Researcher: The target is a DUF982 domain-containing protein from an unclassified Mesorhizobium: MRSKRFRKPVVVQPGRIDRDRVVASVFDAADVLLHEWPRPHSPMRRRALEACLAVLRDQKPPRIARQAFVTAAKDARILLRDPG

The starting binder is a nanobody: QVQLVESGGALVQPGGSLRLSCAASGFTFDLSFFRWYRQAPGKEREWVAAINSDGDYTTYEDSVKGRFTISRDDARNTVYLQMNSLKPEDTAVYYCAAYVLVWTDGGIGGRLDVHWGQGTQVTVSS

Here is the predicted structure of the unmutated complex.
């Protein structure tokens, strides 16, 4: 499970100012997308969840989910930091 | 060594304007994000504004929205808070906070280290 980690984490603020989330794995990304996403009907959220699922099924490397998550976070205006 | 130095605080009349600066050193500025906070006498420190690391997304506390603007100049390693239409309720010490992400590749998940300046006093009074 922890082998699905990102090389570089991503920081988002999905809700309250005191709840910054450091997203360091596919599991972290899926958790934020499922439970804390500010725009639950967004197509970018759906695409990011599908990317996470593909990684969990060992069909794609973790970086694919990371990129889809970053794209969704920019669209939702919650991306605070992406070190790349 | 991380340093944040706020400046630009002054005594101004209601309706006036001030520009606060936060000069930063000792960390990778262009990969960090920033918030301004303020603390009025006898009150808890409260969030005012935030800017992400790319500088393309800003957010504001409701009472300052439309009056305050956060910005960053990555070439000068400085964050600004432009404050217009100042009210007596804006009287506070203003603090810059830098958020630095620390991580190990593939290891335990990252953490945010928060660094604070010493603050700059803004007083809005007739």
């Amino acid at each position: 499970m922890r082998s699905k980690r990102f090389r570089k984490p991503v920081v988002v603020q999905p809700g309250r100012i005191d709840r910054d989330r450091v997203v360091a794995s596919v599991f972290d990304a899926a958790d934020v997308l499922l439970h804390e996403w500010p725009r639950p009907h967004s197509p970018m959220r759906r695409r990011a969840l599908e990317a996470c699922l593909a990684v969990l099924r060992d069909q794609k490397p973790p970086r694919i989910a990371r990129q889809a998550f970053v794209t969704a976070a920019k669209d939702a205006r919650i991306l605070l930091r992406d070190p790349g | 060594q991380v340093q944040l130095v706020e400046s630009g605080g002054a005594l101004v009349q209601p309706g006036g304007s001030l520009r606060l600066s936060c000069a930063a050193s000792g960390f990778t500025f262009d990969l960090s994000f920033f918030r301004w906070y303020r603390q009025a006498p006898g009150k808890e420190r409260e969030w005012v504004a935030a800017i992400n690391s790319d500088g393309d997304y800003t957010t504001y506390e409701d009472s300052v929205k439309g009056r305050f603007t956060i910005s960053r100049d990555d070439a000068r390693n400085t964050v600004y808070l432009q404050m217009n239409s100042l009210k007596p309720e804006d009287t506070a010490v203003y603090y810059c906070a830098a958020y630095v992400l620390v991580w190990t590749d593939g290891g335990i998940g990252g953490r945010l280290d928060v660094h604070w300046g010493q603050g700059t006093q803004v007083t809005v009074s007739s």

Which part of the target are we looking at?

Modeller: A site made mostly of loops, including Arg5 to Pro9, Ile17 to Asp20 and Arg77 to Pro83, with Val11 and Val22 on strands and Lys74 on a helix. The starting nanobody has no reliable placement on the target. All structures and outcomes here are computed, not measured. Numbering is sequential along each chain, without an antibody scheme, and each mutant is compared with the parent, the best design so far.

Researcher: Is the nanobody combination Phe33Leu, Asp54Trp and Gly106Met neutral for binding?

Modeller: No, it is predicted to be detrimental. It removes an aromatic ring from CDR1, a charge from CDR2 and a flexible glycine from CDR3. Neither mutant nor parent docks convincingly, so contacts cannot explain the decline.

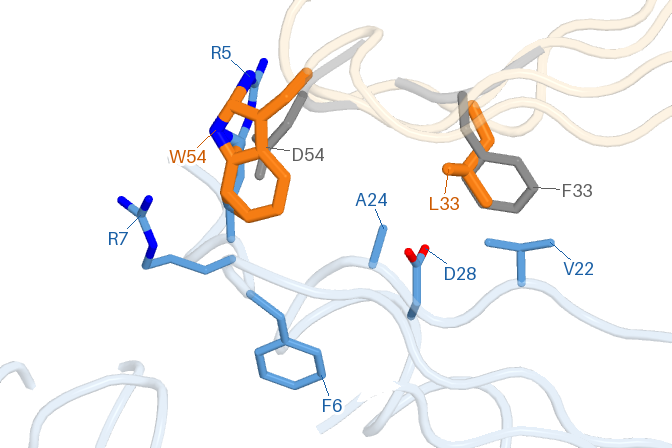
Phe33Leu and Asp54Trp near target Arg5, Phe6, Arg7 and Val22, with the parent laid onto the mutant's pose, old side chains gray, new ones orange and target residues blue. These views use one predicted model apiece and draw its polar contacts as dashes; some don't hold up in repeat predictions, and the text doesn't count them.

Researcher: What is your verdict on Asn52Asp: a help, a hindrance or neither?

Modeller: A predicted hindrance. This CDR2 mutation keeps roughly the same shape and adds a negative charge, but there is no dependable pose to show what that charge meets.

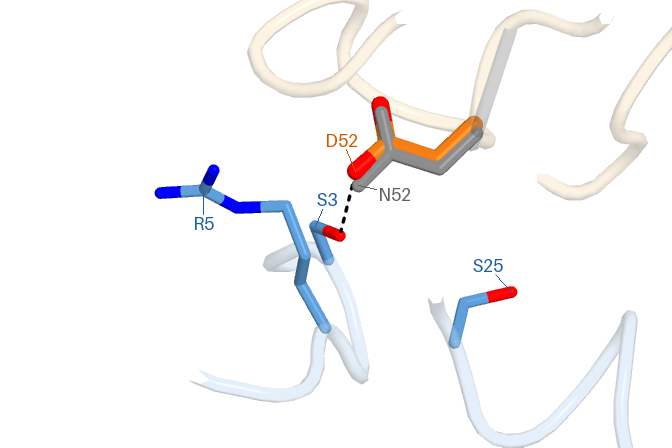
Asn52Asp near target Ser3, Arg5 and Ser25, with the parent laid onto the mutant's pose.

Researcher: Does Asp105Ser outperform the parent?

Modeller: No, it is predicted to underperform. CDR3 trades a carboxylate for a small hydroxyl, and its placement remains unresolved.

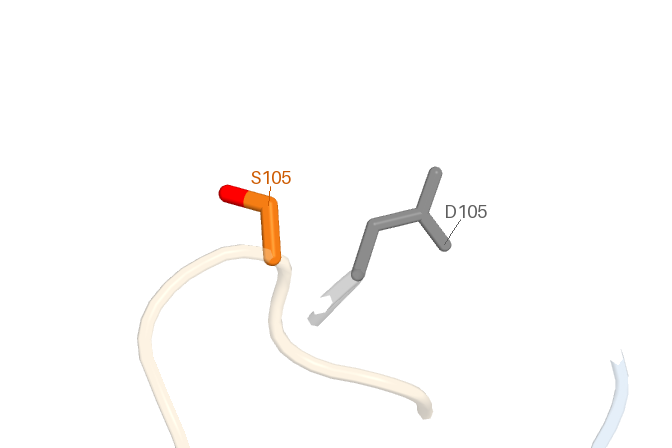
Asp105Ser, with the parent laid onto the mutant's pose and no target residue close enough to draw.

Researcher: Up, down or flat: binding after Ser53Arg?

Modeller: Down, in the prediction. A small CDR2 side chain becomes long and positive, with no trustworthy contacts to interpret before or after.

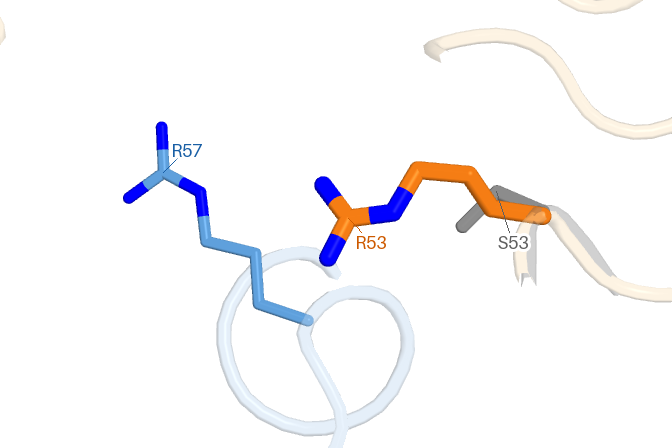
Ser53Arg near target Arg57, with the parent laid onto the mutant's pose.

Researcher: Would leaving Phe33Met off the panel mean missing a better binder?

Modeller: No, predicted binding declines. Methionine keeps this CDR1 position hydrophobic while replacing a rigid ring with a flexible chain. The binding mode is still uncertain.

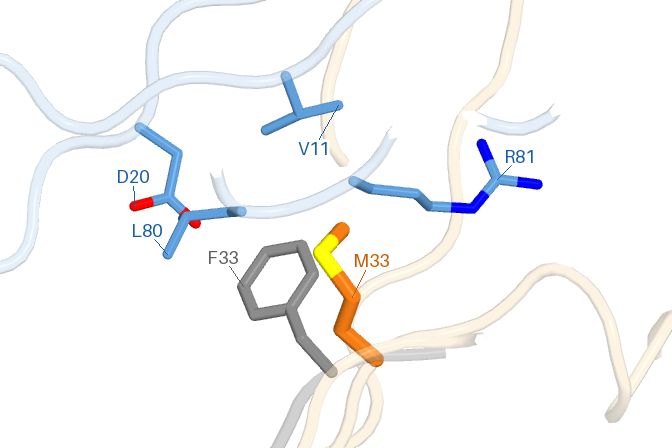
Phe33Met with target Val11, Asp20, Leu80 and Arg81.

Researcher: Is Ile108Leu a neutral change?

Modeller: Yes, neutral as modelled. Where the parent has no assignable contacts, Leu108 in CDR3 rests against target Arg5. Moving a side-chain branch probably changes too little to matter, and the mutation is not kept.

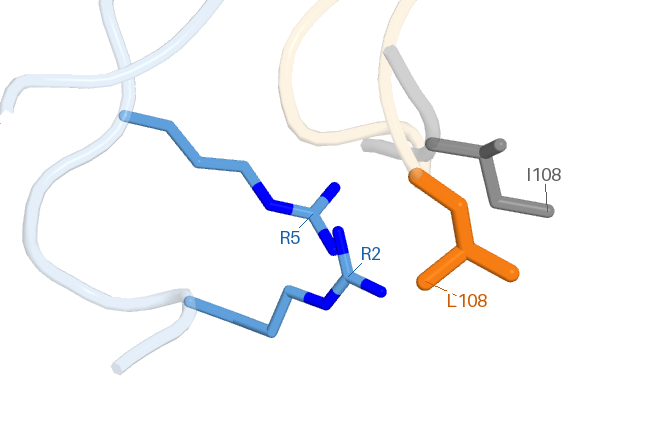
Ile108Leu with target Arg2 and Arg5.

Researcher: Do Arg35Ser, Ser53Leu and Trp103Ser together help, hinder or do neither?

Modeller: They hinder predicted binding. CDR1 and CDR3 each lose a large side chain, while CDR2 gains a hydrophobic one. Without a credible pose, the cause stays open.

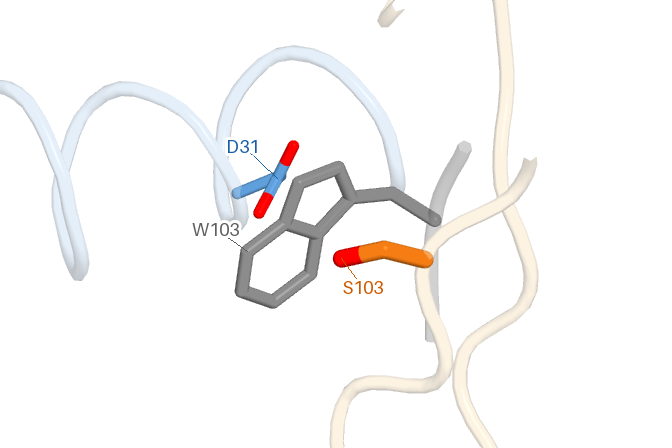
Trp103Ser near target Asp31, with the parent laid onto the mutant's pose.

Researcher: Does the mutant with Tyr57Leu, Leu101Lys and Gly107Asp beat the parent?

Modeller: No, it is expected to bind less well. It removes a CDR2 ring and puts two charges into CDR3, but no clear interface emerges to explain the result.

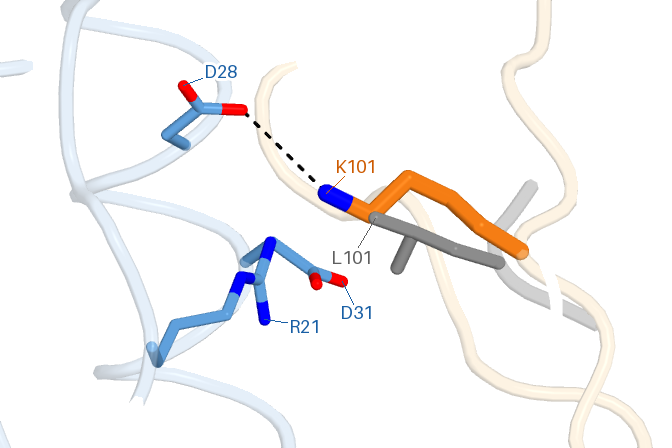
Leu101Lys near target Arg21, Asp28 and Asp31, with the parent laid onto the mutant's pose.

Researcher: After Phe33Val, Tyr57Leu and Val100Glu, is binding up, down or flat?

Modeller: Computed binding is down. Two aromatics become aliphatic and a CDR3 valine becomes acidic. This mutant also lacks a reliable placement, and I cannot separate the three effects.

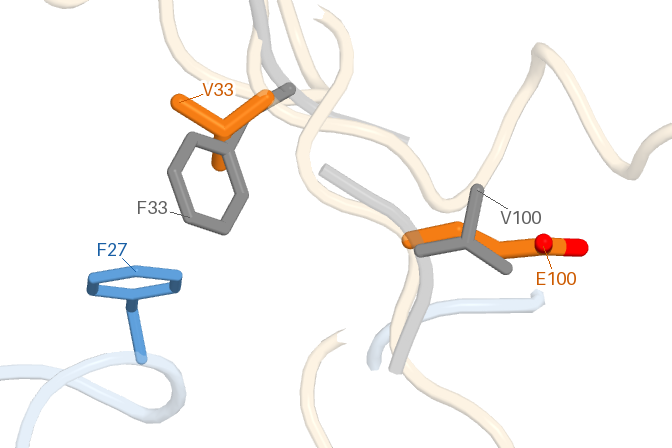
Phe33Val and Val100Glu with target Phe27, the parent laid onto the mutant's pose.

Researcher: If I skip the mutant with Arg35Met, Leu101Val and Gly106Tyr, do I miss a better binder?

Modeller: No, modelled binding falls. CDR1 loses a positive charge, while CDR3 gets a shorter hydrophobic side chain and a new ring. The docking is too uncertain to say which matters.

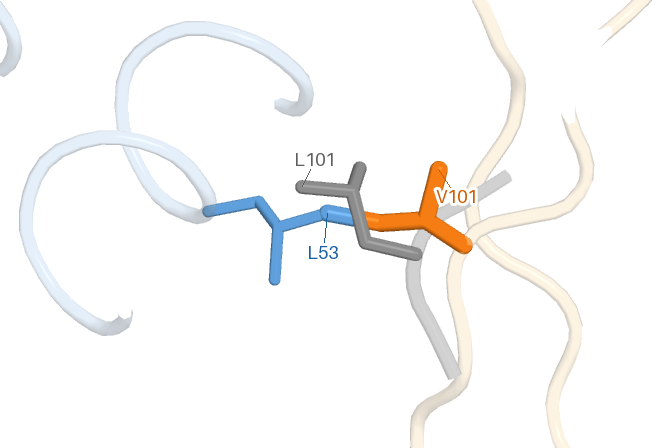
Leu101Val near target Leu53, with the parent laid onto the mutant's pose.

Researcher: Is Gly107Gln neutral as far as binding goes?

Modeller: Yes, the prediction is about level. The glycine has no defined partner, and the new CDR3 glutamine only grazes target Arg5, which may be why it adds little. The starting design remains the parent.

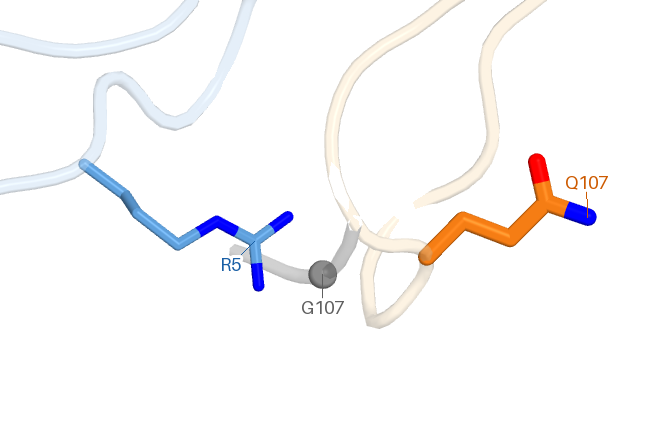
Gly107Gln with target Arg5.

Researcher: Your verdict on Phe33Tyr: help, hindrance or neither?

Modeller: A large predicted help, and this mutant becomes the parent. The previously unplaced nanobody now has a defined pose. Its Tyr33 sits against target Val11, Asp20, Leu80 and Arg81, and hydrogen-bonds to Asp20.

The only addition is a hydroxyl. My inference is that the ring covers the hydrophobic valine and leucine while the hydroxyl anchors it to the neighbouring carboxylate. Phenylalanine, leucine, methionine and valine can all offer a nonpolar surface, but none can make that side-chain bond.

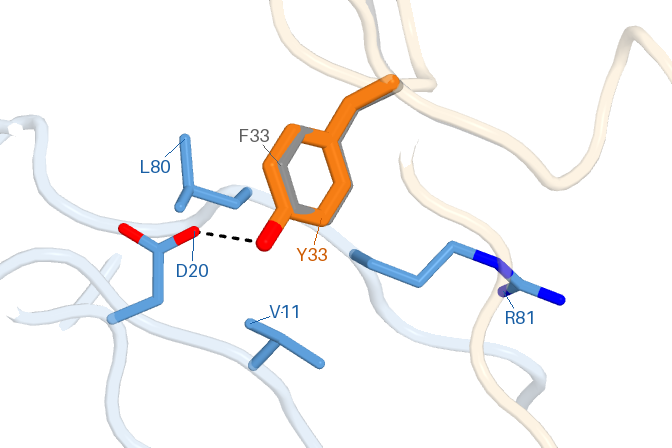
Phe33Tyr with target Val11, Asp20, Leu80 and Arg81.

Researcher: Does adding Leu31Lys, Asn52Asp and Thr104Asp give a mutant that outperforms this parent?

Modeller: Yes, it is predicted to bind better, and all three are carried forward. In CDR1, Lys31 keeps leucine's packing and backbone hydrogen bond with target Arg81. Asp52 still lies against target Leu80 but loses asparagine's hydrogen bond to the Leu79 backbone. In CDR3, Thr104 brushes target Arg7, whereas Asp104 has no consistent partner.

Elsewhere, binder Tyr57 gains packing against target Lys74, and binder Gly107 gains a backbone hydrogen bond to target Arg5. Tyr57 loses its bond to the target's Arg77 backbone, and binder Asp105 loses its salt bridge with target Arg7.

Acidic residues may suit such a basic site, but the contacts don't clearly explain the gain. Asn52Asp alone is unfavorable in the starting design, so its effect either depends on context or is outweighed here.

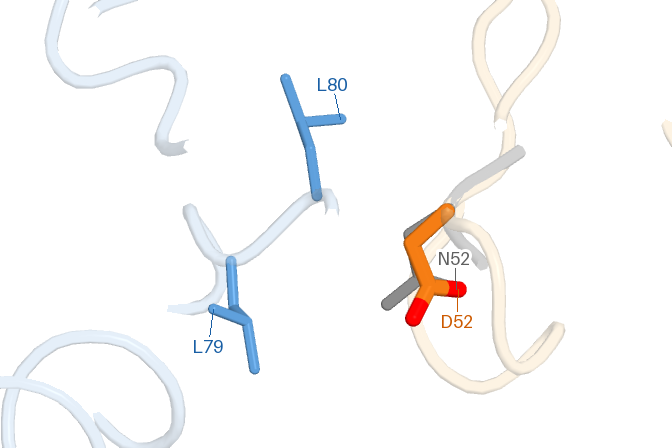
Asn52Asp with target Leu79 and Leu80.

Researcher: Up, down or flat with Tyr33Val, Ser53Glu and Trp103Phe?

Modeller: Predicted binding is far down, and the defined pose is gone. In the parent, Tyr33 bonds to target Asp20, Ser53 bonds to the target's Leu80 backbone, and Trp103 lies against target Lys8, Pro9 and Pro83. The mutations remove both hydroxyls and shrink the CDR3 ring. Losing tyrosine is a plausible cause, though any of the three could contribute.

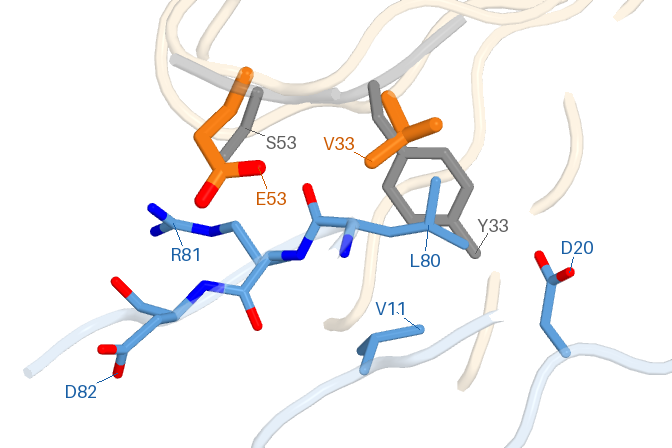
Tyr33Val and Ser53Glu with target Val11, Asp20, Leu80, Arg81 and Asp82, the mutant laid onto the parent's pose.

Researcher: Would omitting Ser53Trp cost me a better binder?

Modeller: No, predicted binding drops sharply. Serine holds the target's Leu80 backbone through both its own backbone and its hydroxyl. Tryptophan keeps the backbone pairing and spreads across target Leu79 to Asp82, but the hydroxyl bond disappears, and binder Tyr33 no longer packs against target Asp20. The extra surface apparently cannot repay a lost bond and a disturbed fit nearby.

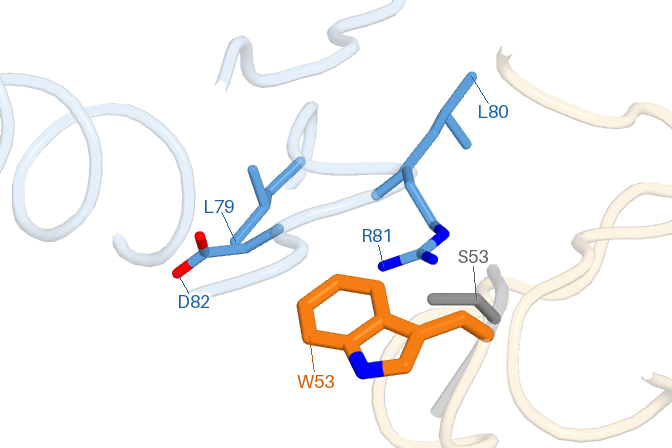
Ser53Trp with target Leu79, Leu80, Arg81 and Asp82.

Researcher: Are Lys31His, Tyr57Ala and Thr58Pro neutral together?

Modeller: No, they are predicted to be strongly detrimental. His31 only skims target Arg81, where lysine has packing and a backbone hydrogen bond. Ala57 loses tyrosine's contacts with target Lys74 and Arg77, and Pro58 loses threonine's faint touch on Arg77. Proline might also distort CDR2.

Binder Leu112 leaves target Val11 and Val22, while binder Arg35, Tyr37 and Tyr99 pick up target Asp18. That suggests a shifted interface whose new contacts fail to compensate, though no single mutation can be blamed.

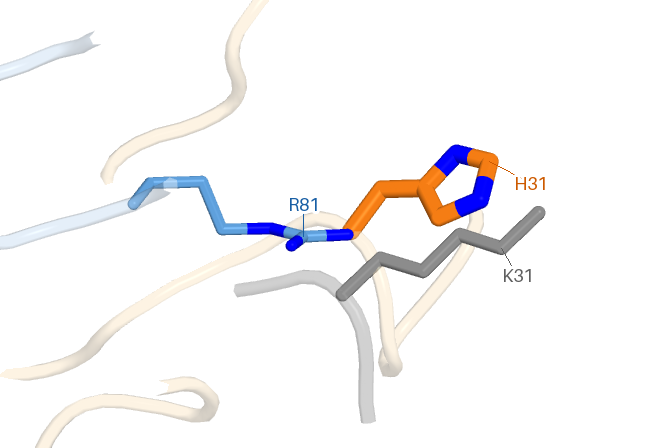
Lys31His with target Arg81.

Researcher: Which design comes out best overall?

Modeller: The one carrying Leu31Lys, Phe33Tyr, Asn52Asp and Thr104Asp. It is predicted to bind far better than the start, with moderate confidence in its interface. Its sequence is: QVQLVESGGALVQPGGSLRLSCAASGFTFDKSYFRWYRQAPGKEREWVAAIDSDGDYTTYEDSVKGRFTISRDDARNTVYLQMNSLKPEDTAVYYCAAYVLVWDDGGIGGRLDVHWGQGTQVTVSS

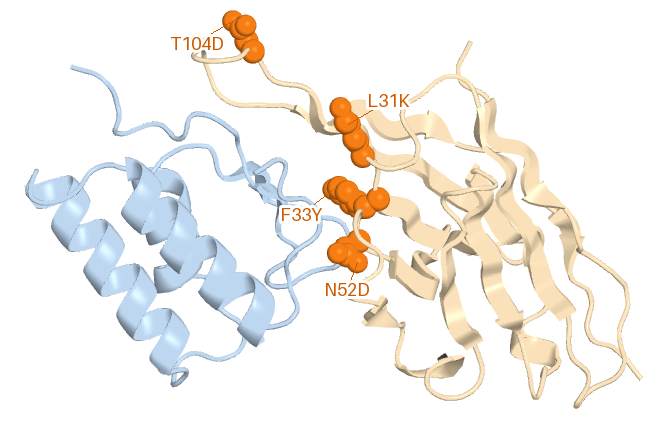
The whole final complex, with the target pale blue, the binder pale orange and side chains that differ from the start as orange spheres.

Researcher: So what does this target want from a binder?

Modeller: The predictions most clearly favor tyrosine at binder position 33, with a ring for target Val11 and Leu80 and a hydroxyl for Asp20. At position 53 they favor serine, small and able to bond to the target's Leu80 backbone.

The other preferences rest on modelled contacts and combined mutations, so they are less certain. Hydrophobic Leu101 and Leu112 cover target Val11 and Val22. Aromatic Trp103 meets target Pro9 and Pro83, and Tyr57 lies along target Lys74 and Arg77. Positive Arg35 forms a salt bridge with target Asp20, and framework Trp47 touches target Ile17. Lys31 and Gly107 use their backbones to bond to target Arg81 and Arg5, respectively.

The predictions argue against a purely hydrophobic side chain at 33, bulk at 53 and, more tentatively, smaller side chains at 57 and 103. Above all, they favor preserving well-placed hydrogen bonds beside the hydrophobic patch over simply touching more of the target.